# Tuning a minibinder against a DUF2482 family protein

The target is a DUF2482 family protein from Staphylococcus coagulans, possibly a single domain of it.

Target sequence: MKNLTQEEVKEKLRKKTEELYDLVEDISKNTEFNPCLISLVGLDKGDGMNLFSNAVIGNEISLGFMLSMADDLGGPLSVAQLIDLLENKKD

Starting binder: NKLRRLMFNFNNGMPLKMQKLVSRKLSKAETKKDLEKVAKEIKEEYEKEGIKDVEVELKKIEEDEKGRYTKYRLEITVDGKTSKFDVRIDN

All structures and effects described here are computational predictions, and none has been checked by experiment.

## The binder's first strand and a loop contact

The first mutant is Phe8→Lys, in the binder's first strand, where the ring packs against the target's Arg14, Thr17, Glu18, Phe52 and Ser53. It is a much poorer predicted binder than the starting design. No reliable bound arrangement emerges, probably because a flexible, charged chain cannot replace a broad ring between the target's helix and strand.

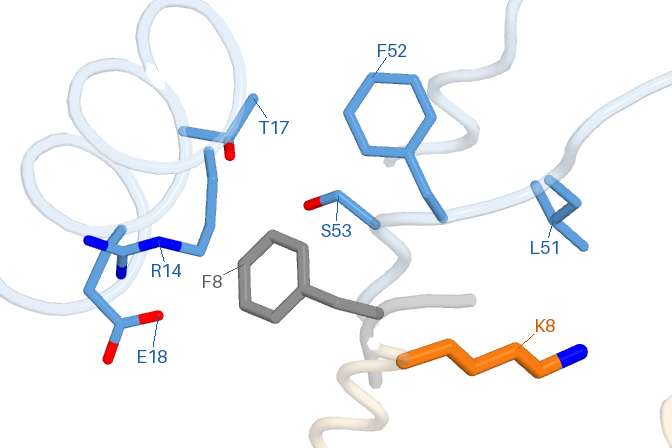
Phe8→Lys near the target's Arg14, Thr17, Glu18 and Phe52, with the old side chain gray, the new one orange and target residues blue. Each close-up shows one of several predicted models, with close polar atoms joined by dashes; the discussion ignores those that don't recur across predictions.

Arg68→Asn changes a binder loop residue that forms a salt bridge with the target's Asp26. Predicted binding is about the same, and the change is not kept. Asparagine only grazes the target's Lys29, which suggests that the lost bridge contributes little.

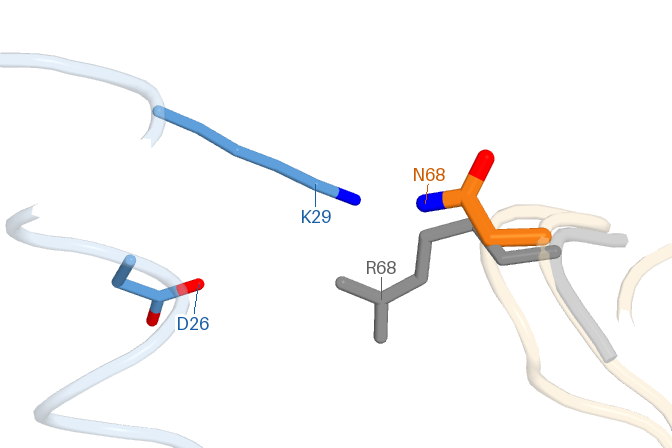
Arg68→Asn with the target's Asp26 and Lys29.

Leu3→Gln alters a first-strand residue that rests on the target's Val56 and Leu63 and shares a backbone hydrogen bond with its Gly58. The result is a poorer predicted binder. Glutamine still reaches Val56 and bonds to the Gly58 backbone, but loses Leu63, while the binder's Asn1, Lys2 and Arg4 each give up a contact. Leucine's branched, nonpolar shape may seat this end of the strand better.

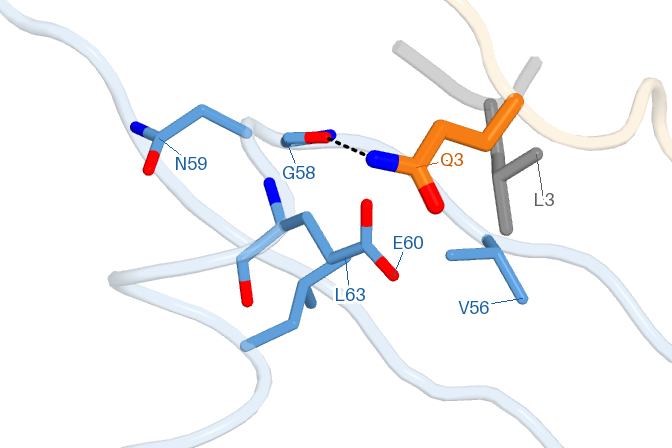
Leu3→Gln with the target's Val56, Gly58 and Leu63.

## The fourth strand and the target's helix

In the binder's fourth strand, Arg88 forms salt bridges with the target's Glu18 and Asp22 and lies against its Tyr21. Arg88→Trp gives a much poorer predicted binder. Tryptophan merely brushes the target's Tyr21 and Glu25, and the binder shifts, losing contacts at its N-terminus. Salt bridges appear elsewhere, but apparently cannot make up for those lost at this acidic patch.

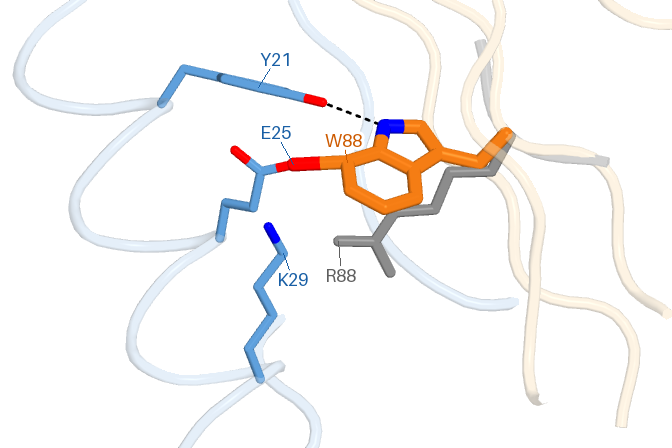
Arg88→Trp with the target's Tyr21, Glu25 and Lys29, the old binder superimposed on the new pose.

Arg88→Glu reverses the charge facing the target's Glu18 and Asp22. This mutant is also a far poorer predicted binder. Glutamate hydrogen-bonds to the target's Tyr21, but the bridges are gone, and the binder's Glu62 now sits near Glu18. Repulsion probably compounds the lost attraction.

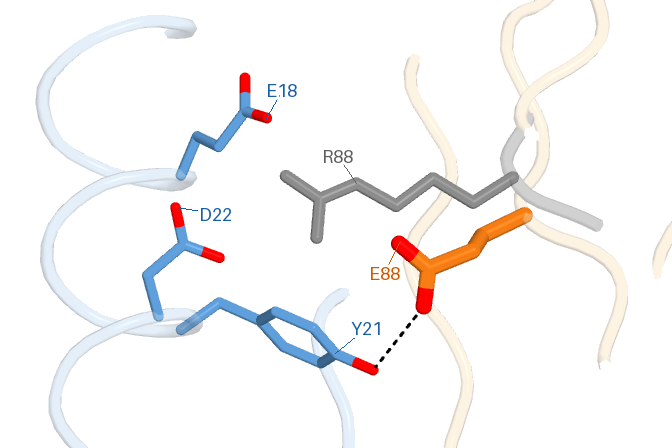
Arg88→Glu with the target's Glu18, Tyr21 and Asp22.

Arg88→Tyr replaces the same bridging side chain with a ring bearing a hydroxyl. Again the mutant is a much poorer predicted binder. Tyrosine hydrogen-bonds to the target's Glu25, while the binder moves and its N-terminal contacts loosen. All three replacements lack a positive charge, the likeliest common cause, and Arg88 stays.

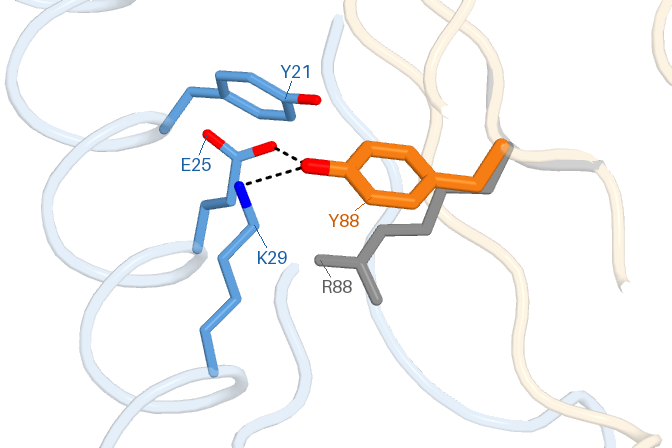
Arg88→Tyr with the target's Tyr21, Glu25 and Lys29, the old binder overlaid on the new pose.

## Along the paired strands

The binder's Arg5 pairs, backbone to backbone, with the target's Val56. With Arg5→Lys, the mutant is an equally good predicted binder, and the working design remains the starting one. Lysine preserves the pairing, as might be expected of another long, positive residue.

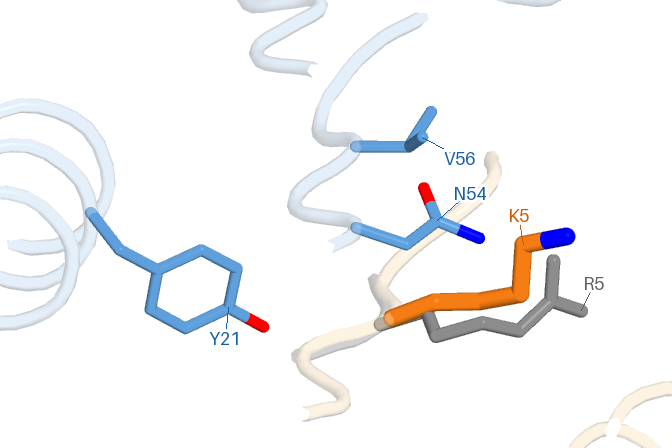
Arg5→Lys with the target's Tyr21, Asn54 and Val56.

Phe10→Leu trims a binder side chain that packs against the target's Lys10 and Phe52. Predicted binding is essentially unchanged, so phenylalanine stays. Leucine touches both of the same residues, suggesting that nonpolar bulk is enough here.

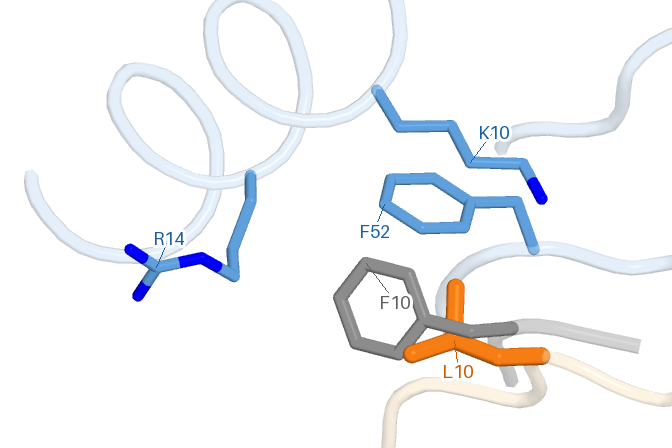
Phe10→Leu with the target's Lys10, Arg14 and Phe52.

Arg4→Tyr exchanges a first-strand residue that forms a salt bridge with the target's Glu25. This mutant is a better predicted binder and becomes the working design. Tyrosine packs against the target's Glu25, Ser28, Lys29 and Ile57 and hydrogen-bonds to Ser28. The binder's Lys2 gains contact with the target's Asn34, and the Arg5 backbone bonds to the target's Tyr21, although some contacts lapse, including binder Leu3 with target Leu63. Filling the space between helix and strand seems to be worth more than the salt bridge.

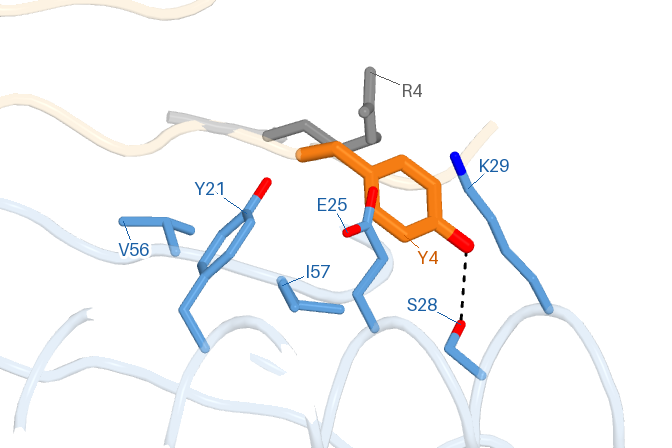
Arg4→Tyr with the target's Glu25, Ser28, Lys29 and Ile57.

In this working design, the binder's Phe8 lies against the target's Arg14, Thr17 and Ser53. Phe8→Leu makes it a much poorer predicted binder. Leucine touches Arg14, Ser53 and the target's Glu18 but misses Thr17, and the binder's Phe10 and Asn11 pick up contacts. Those contacts alone do not explain so large a drop. Taken with the lysine mutant, it suggests that the site needs a large, flat ring.

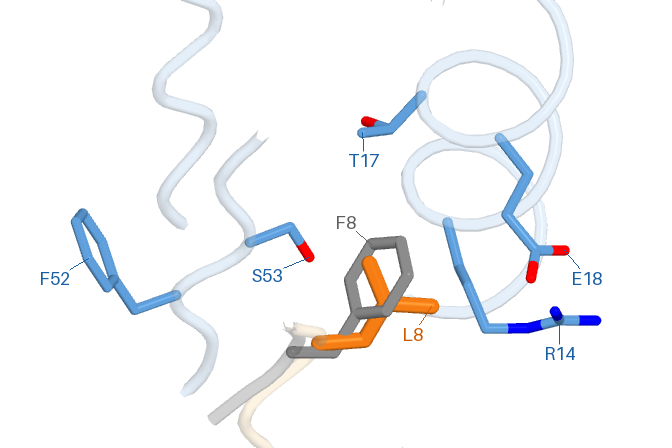
Phe8→Leu with the target's Arg14, Thr17, Glu18 and Ser53.

Tyr4→Glu puts an acid in place of the ring that spans the target's Glu25, Ser28, Lys29 and Ile57. The mutant is a poorer predicted binder than the working design. The packing disappears, and the binder's Lys2 leaves the target's Asn34. Glutamate also sits near the like-charged Glu25, which probably adds to the cost.

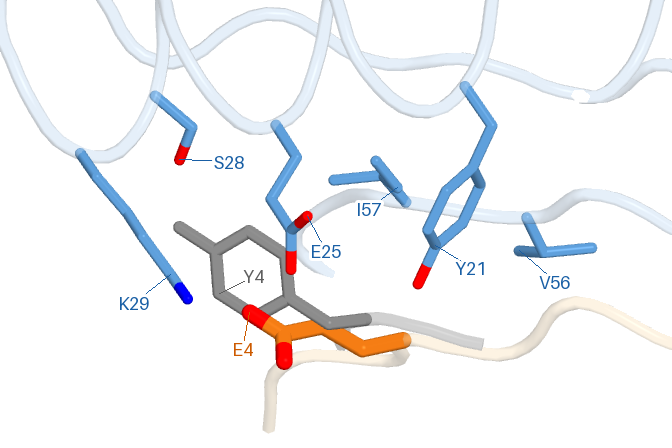
Tyr4→Glu with the target's Glu25, Ser28, Lys29 and Ile57.

Arg5→Val shortens a binder residue whose backbone now bonds to both Tyr21 and Val56 of the target. A far poorer predicted binder results. Those bonds are lost as the binder shifts, leaving valine in only faint contact with the target's Val56 and Ile57. Valine usually suits strands, so the cause is unclear, but the tolerance for lysine points to length or positive charge.

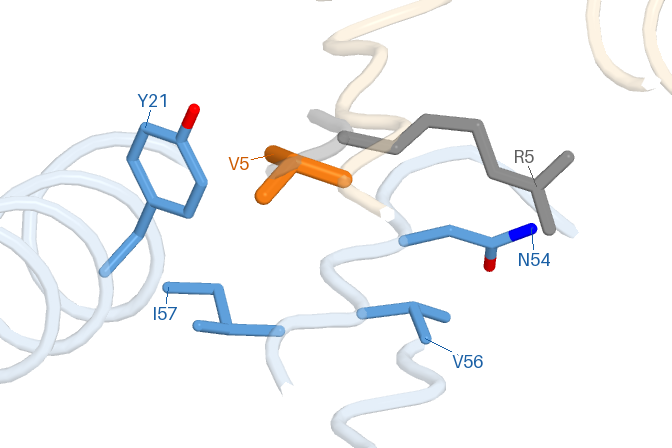
Arg5→Val with the target's Tyr21, Val56 and Ile57.

Tyr4→Val puts a small nonpolar group where the binder's ring meets the target's Glu25, Ser28, Lys29 and Ile57. It yields a much poorer predicted binder. Valine just skims the target's Tyr21 and Val56, and the contacts that binder Lys2 and Arg5 gained with tyrosine vanish. Reach probably matters, since arginine and glutamate both extend toward Glu25, while tyrosine covers the wider site.

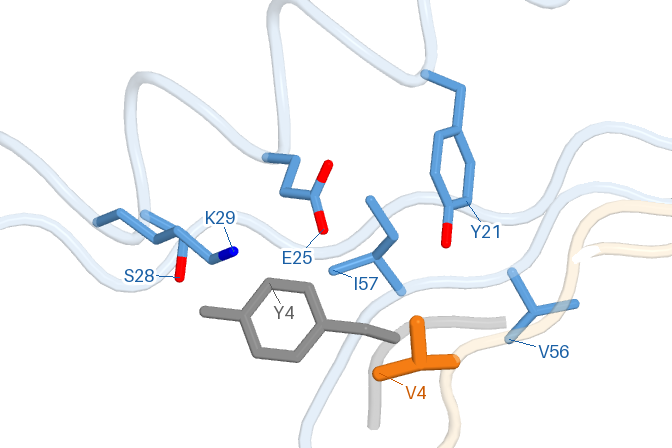
Tyr4→Val with the target's Tyr21, Glu25, Ser28 and Val56.

Arg5→Glu reverses the charge of the binder residue whose backbone holds the target's Tyr21 and Val56. This mutant is a much poorer predicted binder. It finds no dependable placement on the target, so contacts cannot supply a reason. Across lysine, valine and glutamate, the simplest inference is that positive charge helps, perhaps because the target surface is acidic.

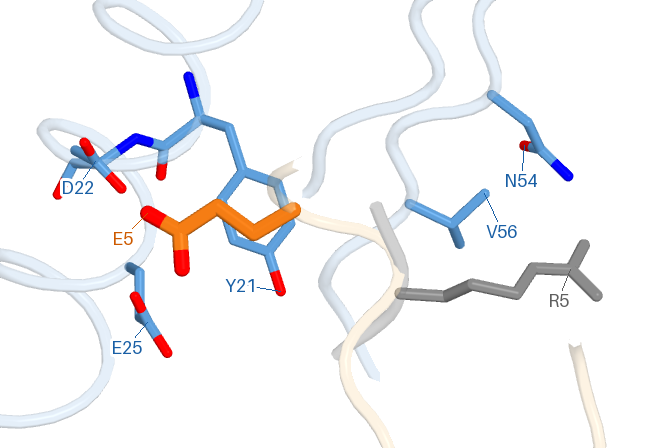
Arg5→Glu, superimposed on the earlier design's pose, with the target's Tyr21, Asp22, Glu25 and Val56.

Leu3→Arg introduces a charge where the binder packs on the target's Val56 and pairs with its Gly58. Compared with the working design, it is a far poorer predicted binder. Arginine forms a salt bridge with the target's Glu25 but abandons both of leucine's contacts. The binder's Lys2 takes over the Gly58 pairing and releases the target's Ser28 and Asn34, suggesting that the strand end has slipped out of register.

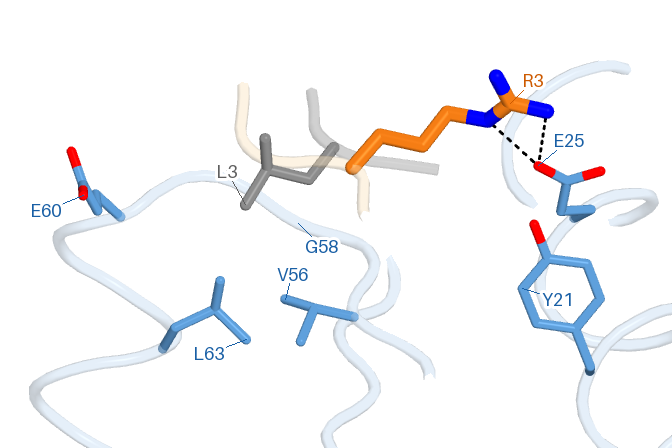
Leu3→Arg with the target's Glu25, Val56 and Gly58.

## The third strand and the target's helix

Lys71, in the binder's third strand, forms a salt bridge with the target's Glu18 but also lies near its like-charged Arg14. Lys71→Gln produces a much poorer predicted binder. Glutamine makes only glancing contact with Glu18. The bridge apparently outweighs any repulsion from Arg14, and Lys71 is retained.

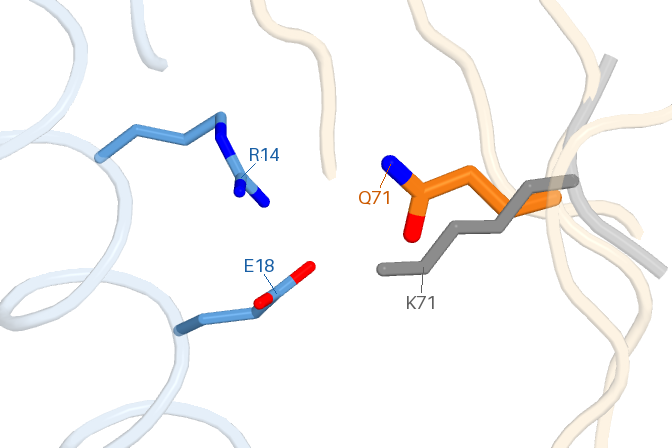
Lys71→Gln with the target's Arg14 and Glu18.

## Packing along the first strand

Leu3→Met keeps a nonpolar side chain at the binder position that meets the target's Val56 and Gly58. The mutant is a much poorer predicted binder. The binder shifts, methionine settles against Gly58 and the target's Asn59, and binder Lys2 loses the target's Ser28 and Asn34. Glutamine, arginine and methionine are all longer and more flexible than leucine, so shape seems to matter beyond hydrophobicity.

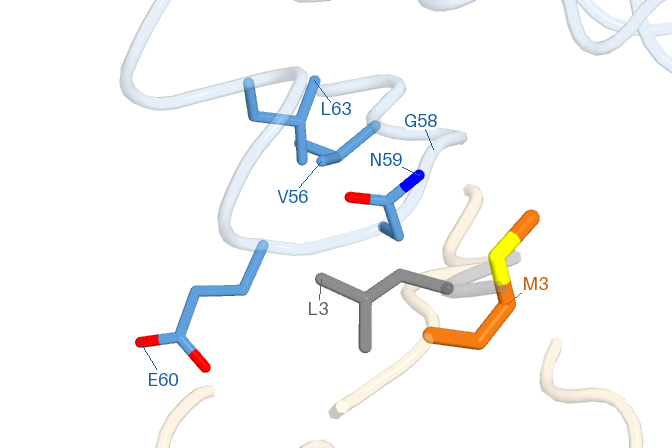
Leu3→Met with the target's Val56, Gly58 and Asn59.

The binder's Leu6 packs against the target's Tyr21 and Ala55. Shortening it with Leu6→Val gives a poorer predicted binder. Valine keeps both partners, so the contacts offer no clear explanation, though a smaller side chain may fill the space less snugly.

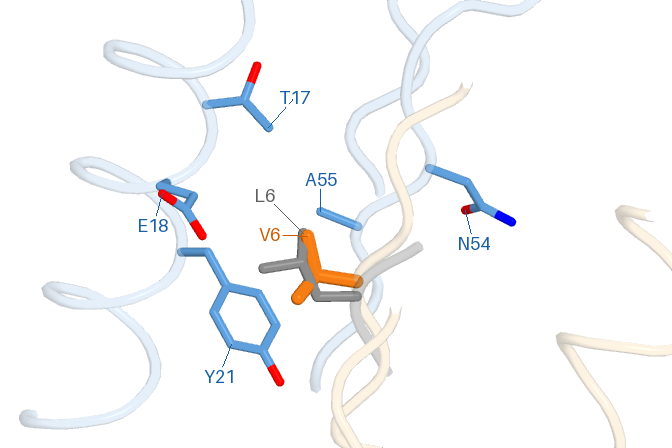
Leu6→Val with the target's Tyr21 and Ala55.

Asn9→Ile changes a binder residue that pairs with the backbone of the target's Phe52 and packs against that residue. This mutant is a better predicted binder and becomes the working design. Isoleucine keeps both interactions, while binder Phe10 gains packing on the target's Arg14 and binder Asn11 pairs with the target's Asn50. Being nonpolar and beta-branched, isoleucine probably suits the neighboring ring and steadies the strand, extending the pairing.

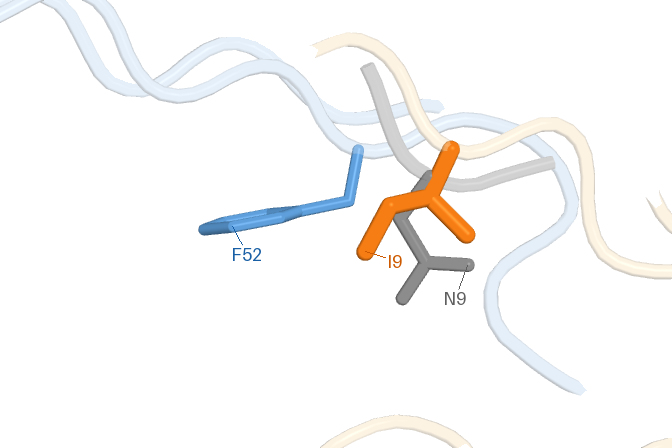
Asn9→Ile with the target's Phe52.

## The resulting complex

The best design overall carries Arg4→Tyr + Asn9→Ile. It is a better predicted binder than the starting design, and its interface is modelled with confidence.

Final sequence: NKLYRLMFIFNNGMPLKMQKLVSRKLSKAETKKDLEKVAKEIKEEYEKEGIKDVEVELKKIEEDEKGRYTKYRLEITVDGKTSKFDVRIDN

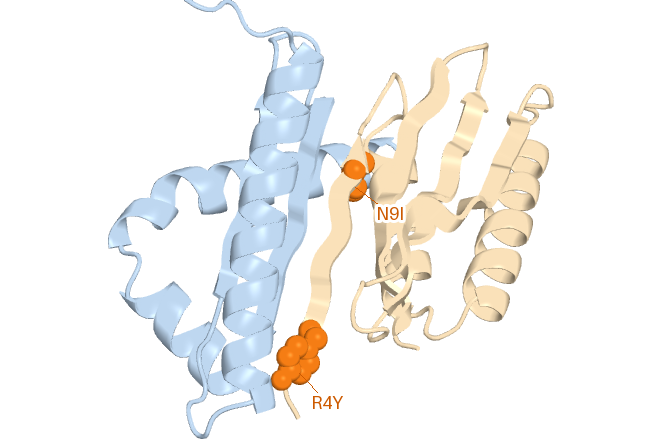
The whole final complex, with the target pale blue, the binder pale orange and the side chains changed by Arg4→Tyr + Asn9→Ile as orange spheres.

## What this target wants from a binder

The predictions favor a binder strand that pairs with the target's backbone from Asn50 to Gly58 while its side chains pack against the neighboring helix. On the binder, they favor leucine at position 3 beside the target's Val56, tyrosine at 4 reaching its Ser28 and Ile57, and leucine at 6 against its Tyr21 and Ala55. Binder position 8 prefers phenylalanine against the target's Arg14, Thr17 and Ser53, and position 9 prefers isoleucine beside its Phe52.

They also favor positive charge, with binder Arg88 and Lys71 facing the acidic patch around the target's Glu18, and a long, basic residue at binder position 5. There appears to be more freedom at binder position 10, where leucine serves as well as phenylalanine, and at 68, where the salt bridge seems dispensable.

The predictions argue against removing the positive charge at binder positions 5, 71 or 88, placing acids at 4, 5 or 88, shrinking the side chains at 4, 6 or 8, and putting a long, flexible residue at 3.